The target is a ribosomal L7Ae/L30e/S12e/Gadd45 family protein from the DPANN group.

Target sequence: MSVEDLKKIINENIIIGTDRVIKGLKNNKIKKVFLASNCKKQTKEDILHYAKLGKIQVVELNIPNEEVGIVCKKPFSISVIGY

Starting minibinder sequence: NKKKKKRKKRKKKRIKRRFREYVKHHSAPSAFEMVRSFMRQILPDDEDSDLFEDEDIKEMLAIAEEARRERKKKQNQ

Structure prediction before any mutation:
């Protein structure tokens, strides 16, 4: 289910990476956040903090960051995605 | 913010230099796999996954494709 939601938006302007997503959350430019299943604890806590302030939904995927990269068609691992 | 941007730019430049050397000594089934294998060595935890723009990835893929093309030329000679 959660991966299916991600697949629906990968052809749109997604934001990849922890720093970029946090900046987007601070600037109210993100509607939803996806986290890889093996996202580091501190990164997850930081994302949840800013997402709660903006009342943004955070979806925890059931695939690890390596597989998230493959789904997004990127040659690197991805822990955090914003939409 | 200026310091963080400079540090990222320097790291990105260093990684691209290492990749140019990497492609001289490694082969892969595709340019995509070559970049992916290199990235696994350099960024195993993806802490810097937001370091690269799409332009940077396109550049690395082009470097890999050129290297693969040159290797195929030598194999056919």

All structures and changes in binding described here come from computation, not measurement.

## Design 1: Gln41→Ala

Following Gln41→Ala, the binder is predicted to bind about as strongly as before. Neither side chain at this helix 2 position makes lasting contact with the target, so removing the amide probably costs little. The starting sequence remains the parent, the best design so far.

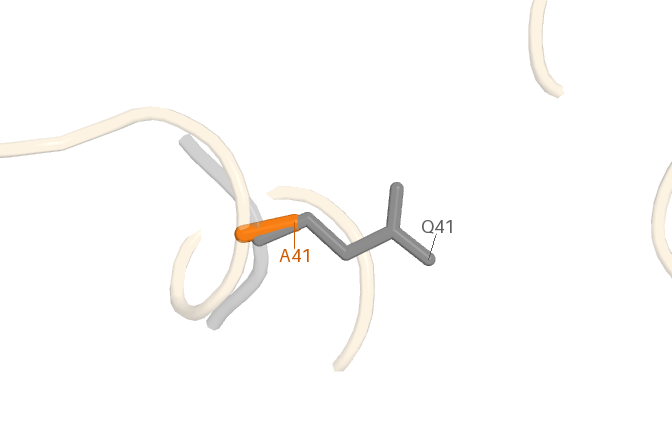
Gln41→Ala, with the old side chain gray and the new one orange; target residues, blue in close-ups, are too distant to appear here. In every panel, a dashed line is a polar contact in that particular model; the discussion ignores those that don't recur across predictions.

## Design 2: Val35→Ile

The Val35→Ile variant is predicted to bind much like the parent, which is retained. Either branched side chain reaches from helix 2 to target Pro75. Binder Arg36 loses its salt bridge to target Glu66, and binder Met39 its contact with target Phe76, at no evident net cost.

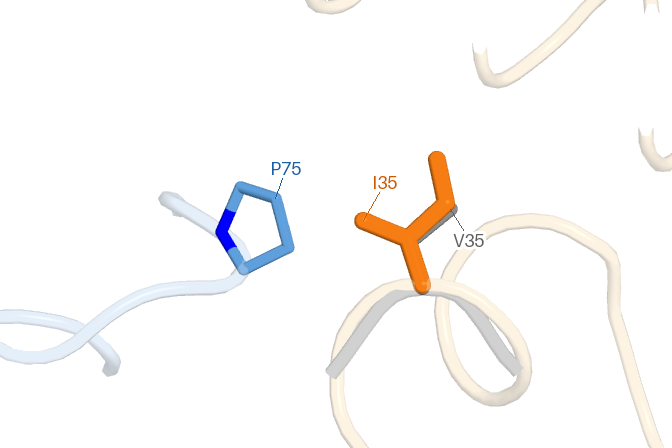
Val35→Ile beside target Pro75.

## Design 3: Phe32→Val

The Phe32→Val replacement severely hurts predicted binding and is discarded. In the parent, this helix 2 ring lies against target Lys73, Lys74 and Pro75; with valine, the binder cannot be placed reliably. Valine is probably too short to cover the proline ring and the hydrocarbon portions of the lysines.

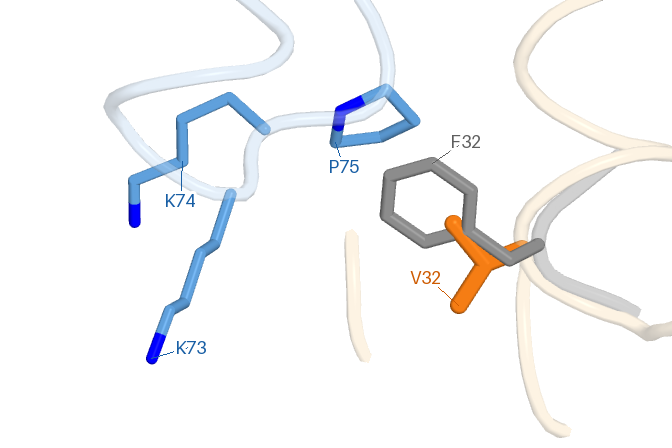
Phe32→Val with target Lys73, Lys74 and Pro75.

## Design 4: Asp45→Gln

As far as predicted binding goes, Asp45→Gln is neutral. The binder's loop aspartate rests against target Lys40 in a salt bridge, whereas glutamine only grazes target Asn38 and Asn65. This charge pair therefore seems dispensable, and the parent is unchanged.

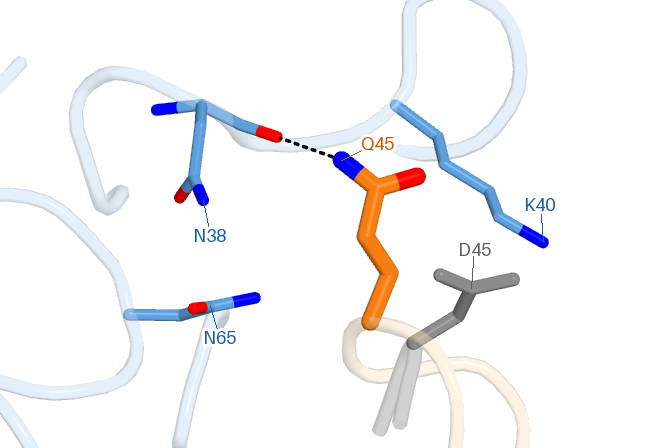
Asp45→Gln with target Asn38, Lys40 and Asn65.

## Design 5: Arg36→Leu

Here Arg36→Leu is examined. Computed binding is essentially unaffected, and the parent stays. Leucine preserves the helix 2 contact with target Pro75 but gives up target Ile70 and the salt bridge to target Glu66. Binder Arg40 also exchanges its bridge to that glutamate for simple packing, suggesting that neither bridge is essential.

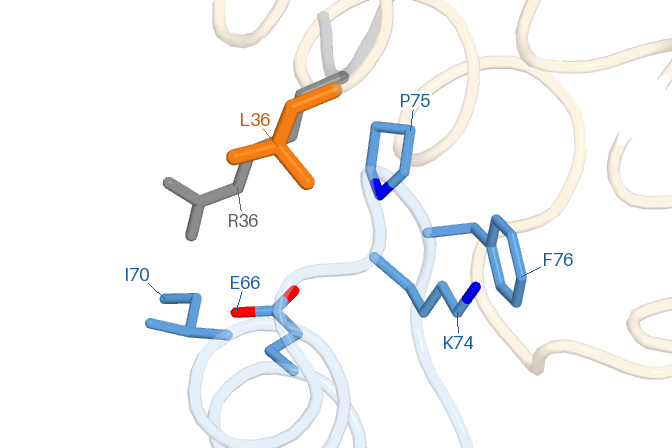
Arg36→Leu with target Glu66, Ile70, Lys74, Pro75 and Phe76.

## Design 6: Asp48→Leu

Following Asp48→Leu, the binder is expected to bind more strongly, and this design becomes the parent. The helix 3 aspartate has no persistent partner on the target, but leucine settles against target Phe76. Covering an aromatic ring with a nonpolar side chain plausibly explains the gain. Nearby adjustments may contribute: binder Ser49 gains a backbone hydrogen bond to target Arg20, and binder Asp50 shifts its packing from target Arg20 to Thr18.

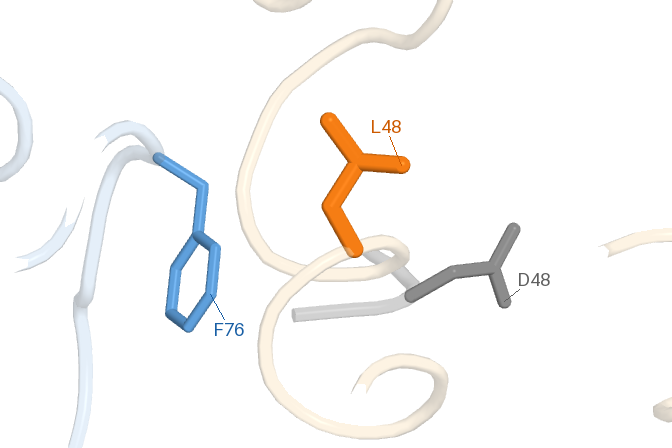
Asp48→Leu beside target Phe76.

## Design 7: Arg36→Glu/Ser49→Ala/Glu53→Lys

The Arg36→Glu/Ser49→Ala/Glu53→Lys variant is predicted to bind worse and is set aside. Binder Glu36 still meets target Pro75 but loses target Glu66 and Ile70. Binder Ala49 stays against target Phe76 without the backbone hydrogen bond to target Arg20, and in the binder's loop, Lys53 merely brushes that arginine where glutamate formed a salt bridge. Two charge reversals near former partners could account for the decline, although no replacement is tested alone.

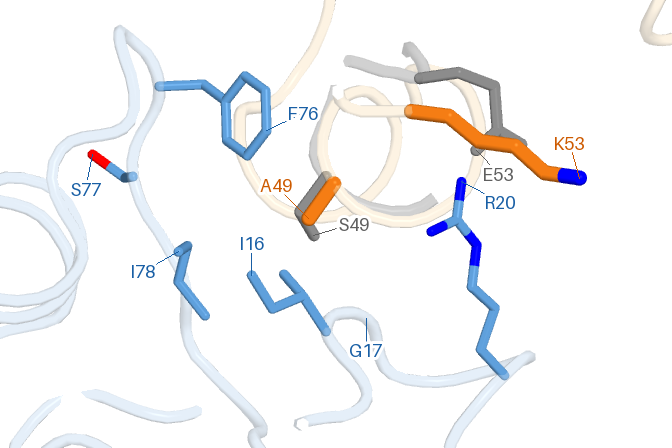
Ser49→Ala and Glu53→Lys with target residues including Arg20 and Phe76.

## Design 8: Asp54→Arg

The Asp54→Arg replacement hurts modelled binding and is not kept. In helix 4, the aspartate forms a salt bridge with target Lys74. Arginine instead puts a positive charge beside that lysine, probably turning attraction into repulsion.

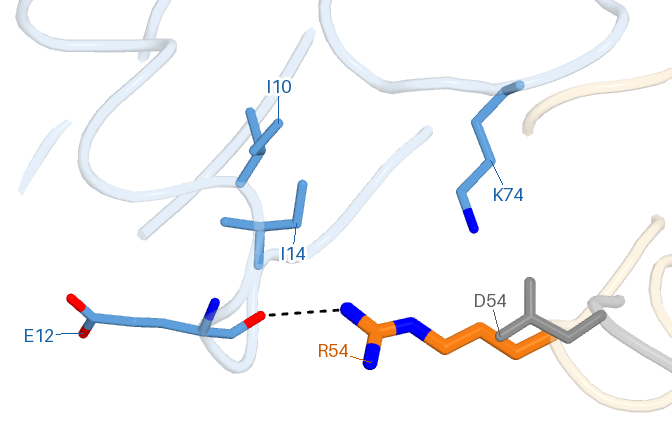
Asp54→Arg with target Ile10, Glu12, Ile14 and Lys74.

## Design 9: Phe32→Asp/Met39→Phe/Asp50→Arg

For predicted binding, Phe32→Asp/Met39→Phe/Asp50→Arg is highly detrimental, and the parent stands. No dependable bound arrangement emerges, leaving only the old contacts to interpret. Binder Phe32 covers target Lys73 through Pro75, binder Met39 touches target Pro75 and Phe76, and binder Asp50 hydrogen bonds to the backbone of target Thr18 and Asp19. Design 3 suggests that losing the Phe32 ring could suffice, but the three effects cannot be separated.

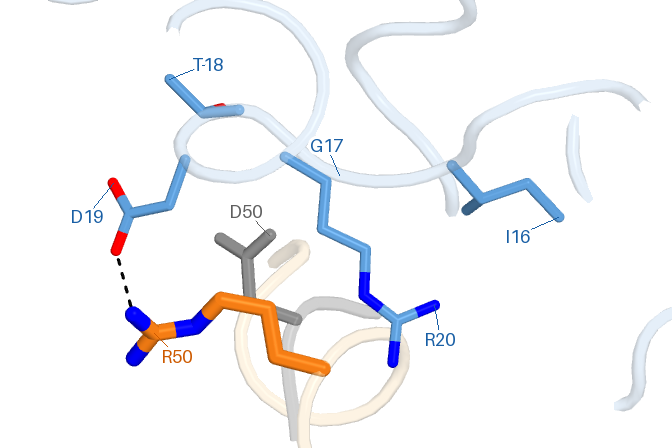
Asp50→Arg with target Ile16 through Arg20.

## Design 10: Asp50→Tyr/Leu51→Gly/Phe52→Arg

Here Asp50→Tyr/Leu51→Gly/Phe52→Arg is examined. Predicted binding is greatly diminished, the binder's placement becomes uncertain, and the design is dropped. In the parent, these residues end helix 3 and begin a loop: Asp50 bonds to the target backbone, Leu51 skims target Arg20, and Phe52 makes a backbone hydrogen bond to it. Tyrosine may be too bulky for the aspartate's site, glycine may loosen the helix, and arginine may repel target Arg20.

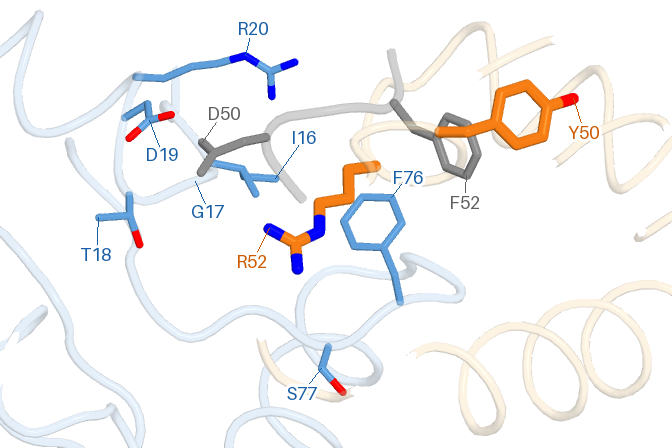
Asp50→Tyr and Phe52→Arg, overlaid on the parent's pose, with target Ile16 through Arg20, Phe76 and Ser77.

## Design 11: Ser49→Ala/Leu61→Glu/Ile63→Val

Following Ser49→Ala/Leu61→Glu/Ile63→Val, the binder is predicted to bind more strongly, and all three replacements enter the parent. Like serine, binder Ala49 lies against target Phe76, and this time it retains the backbone hydrogen bond to target Arg20. Alanine is thus acceptable here despite its presence in Design 7. Helix 4 positions 61 and 63 have no regular target partner before or after, so the contacts leave the gain unexplained.

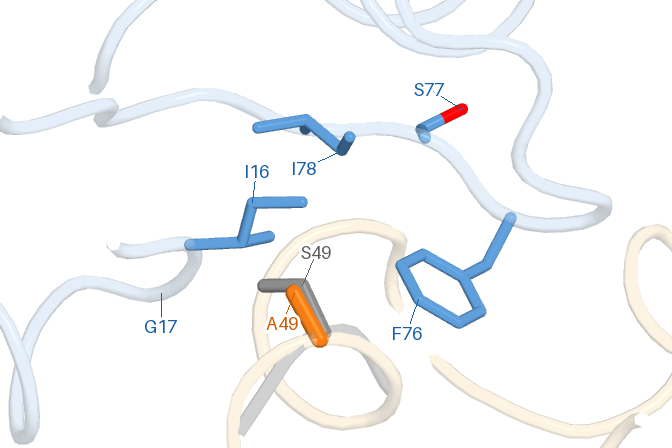
Ser49→Ala with target Ile16, Gly17, Phe76, Ser77 and Ile78.

## Design 12: Leu43→Gly

The Leu43→Gly variant is computed to bind better and becomes the parent. Neither residue in this binder loop engages the target consistently. Elsewhere, packing recedes between binder Met39 and Leu48 and target Phe76, and between binder Asp50 and target Thr18. These losses do not explain the improvement; glycine may let the loop adopt a less strained shape.

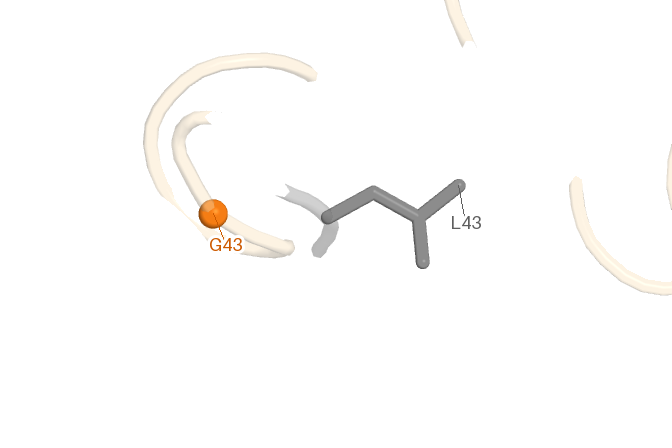
Leu43→Gly, with no target residue near enough to show.

## Design 13: Leu48→Val/Ala49→Thr/Asp50→Leu

The Leu48→Val/Ala49→Thr/Asp50→Leu combination badly hurts predicted binding, yields no trustworthy complex, and is rejected. In the parent, Leu48 lightly touches target Phe76, Ala49 sits against it, and Asp50 hydrogen bonds to the backbone of target Thr18, Asp19 and Arg20. A leucine side chain cannot make those bonds, while β-branched valine and threonine may destabilize helix 3. Either effect could contribute.

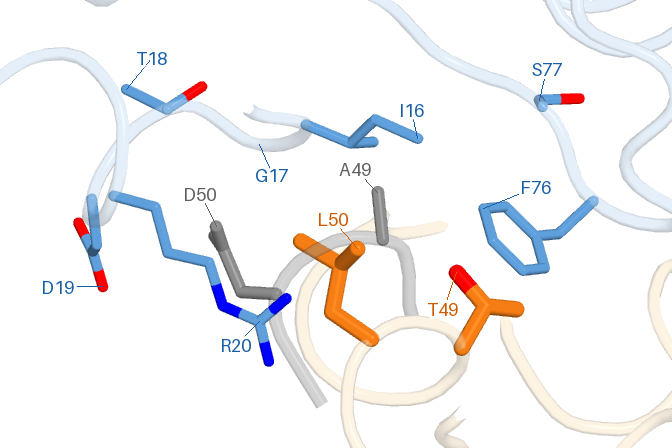
Asp50→Leu and Ala49→Thr with target Ile16 through Arg20, Phe76 and Ser77.

## Design 14: Ile57→Ser

As far as modelled binding goes, Ile57→Ser is strongly detrimental, so the parent keeps isoleucine. This helix 4 residue spans target Pro75 and Phe76, whereas serine reaches only the proline. A small polar group probably leaves this hydrophobic patch poorly covered. New contacts from binder Phe52 to target Phe76 and binder Asp50 to target Thr18 do not compensate.

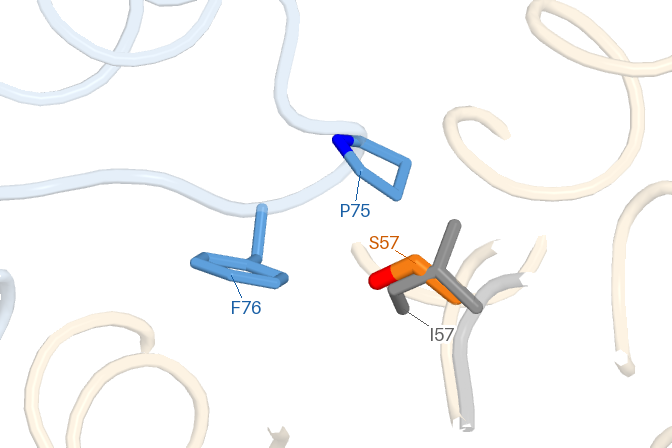
Ile57→Ser with target Pro75 and Phe76.

## Design 15: Glu33→Ala

Here Glu33→Ala is examined. Predicted binding is about the same, and the parent is retained. Although this helix 2 position adjoins binder Phe32, neither glutamate nor alanine maintains contact with the target, which may explain the tolerance.

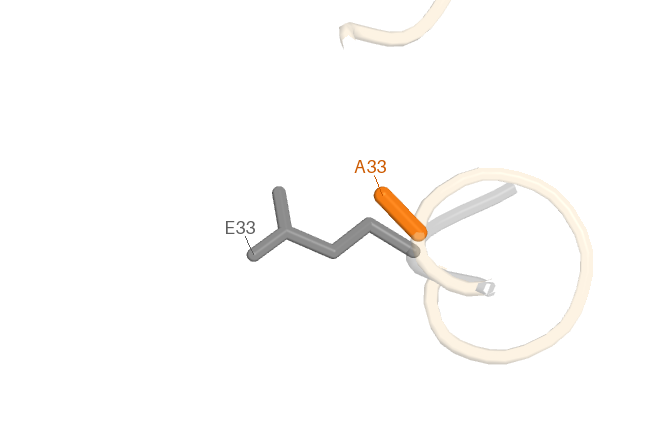
Glu33→Ala, with no target residue within drawing range.

## Design 16: Ala31→Pro/Gln41→Ala/Lys58→Glu

Following Ala31→Pro/Gln41→Ala/Lys58→Glu, the binder is expected to bind more strongly, and all three replacements are kept. Positions 31 and 41 in helix 2 and position 58 in helix 4 form no sustained target contacts in either design, so the interface offers no direct explanation. Gln41→Ala alone is neutral in Design 1, hinting that the other replacements, or the combination, act through the binder's shape or charge.

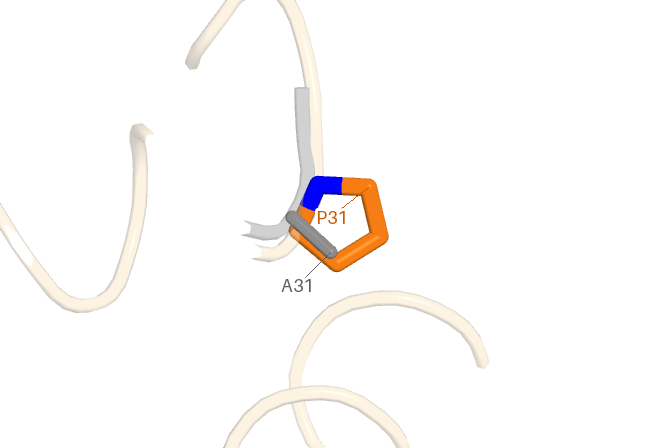
Ala31→Pro, with no target residue close enough to appear.

## The resulting binder

Design 16 is the best overall, with a confidently modelled interface and far better predicted binding than the start. It carries Ala31→Pro/Gln41→Ala/Leu43→Gly/Asp48→Leu/Ser49→Ala/Lys58→Glu/Leu61→Glu/Ile63→Val.

Final sequence: NKKKKKRKKRKKKRIKRRFREYVKHHSAPSPFEMVRSFMRAIGPDDELADLFEDEDIEEMEAVAEEARRERKKKQNQ

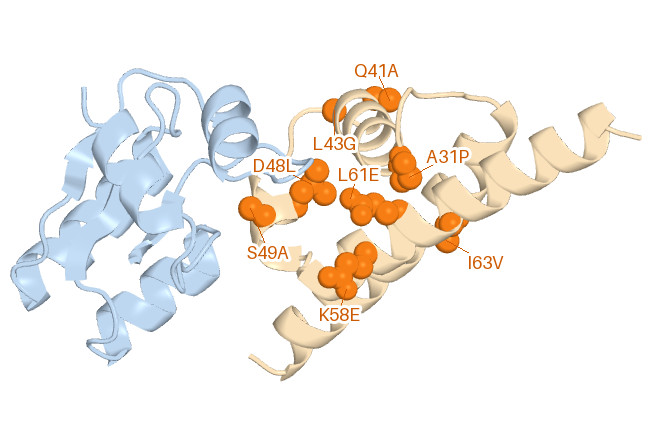
The final complex, with the target pale blue, the binder pale orange, and side chains that differ from the start as orange spheres.

The predictions favor nonpolar coverage of target Pro75 and Phe76. The clearest preferences in the binder are a large ring at position 32 and hydrophobic side chains at 57 and 48. Around them, position 35 accepts valine or isoleucine, and position 49 serine or alanine. Away from the interface, glycine is favored at loop position 43.

Among polar contacts, the predictions favor aspartate at binder position 54, opposite target Lys74. Binder Asp50, which bonds to the backbone of target Thr18 and Asp19, also appears worth preserving: every design replacing it fares far worse, though each carries other replacements too. The case for binder Glu53, opposite target Arg20, is likewise indirect. Salt bridges to target Lys40 and Glu66 seem optional, and those from binder Lys4 and Lys8 to target Asp19 are untested.

On these predictions, the changes to avoid in the binder are shrinking Phe32, making position 57 small and polar, placing a positive charge at 54 and, less certainly, giving up the carboxylate at 50.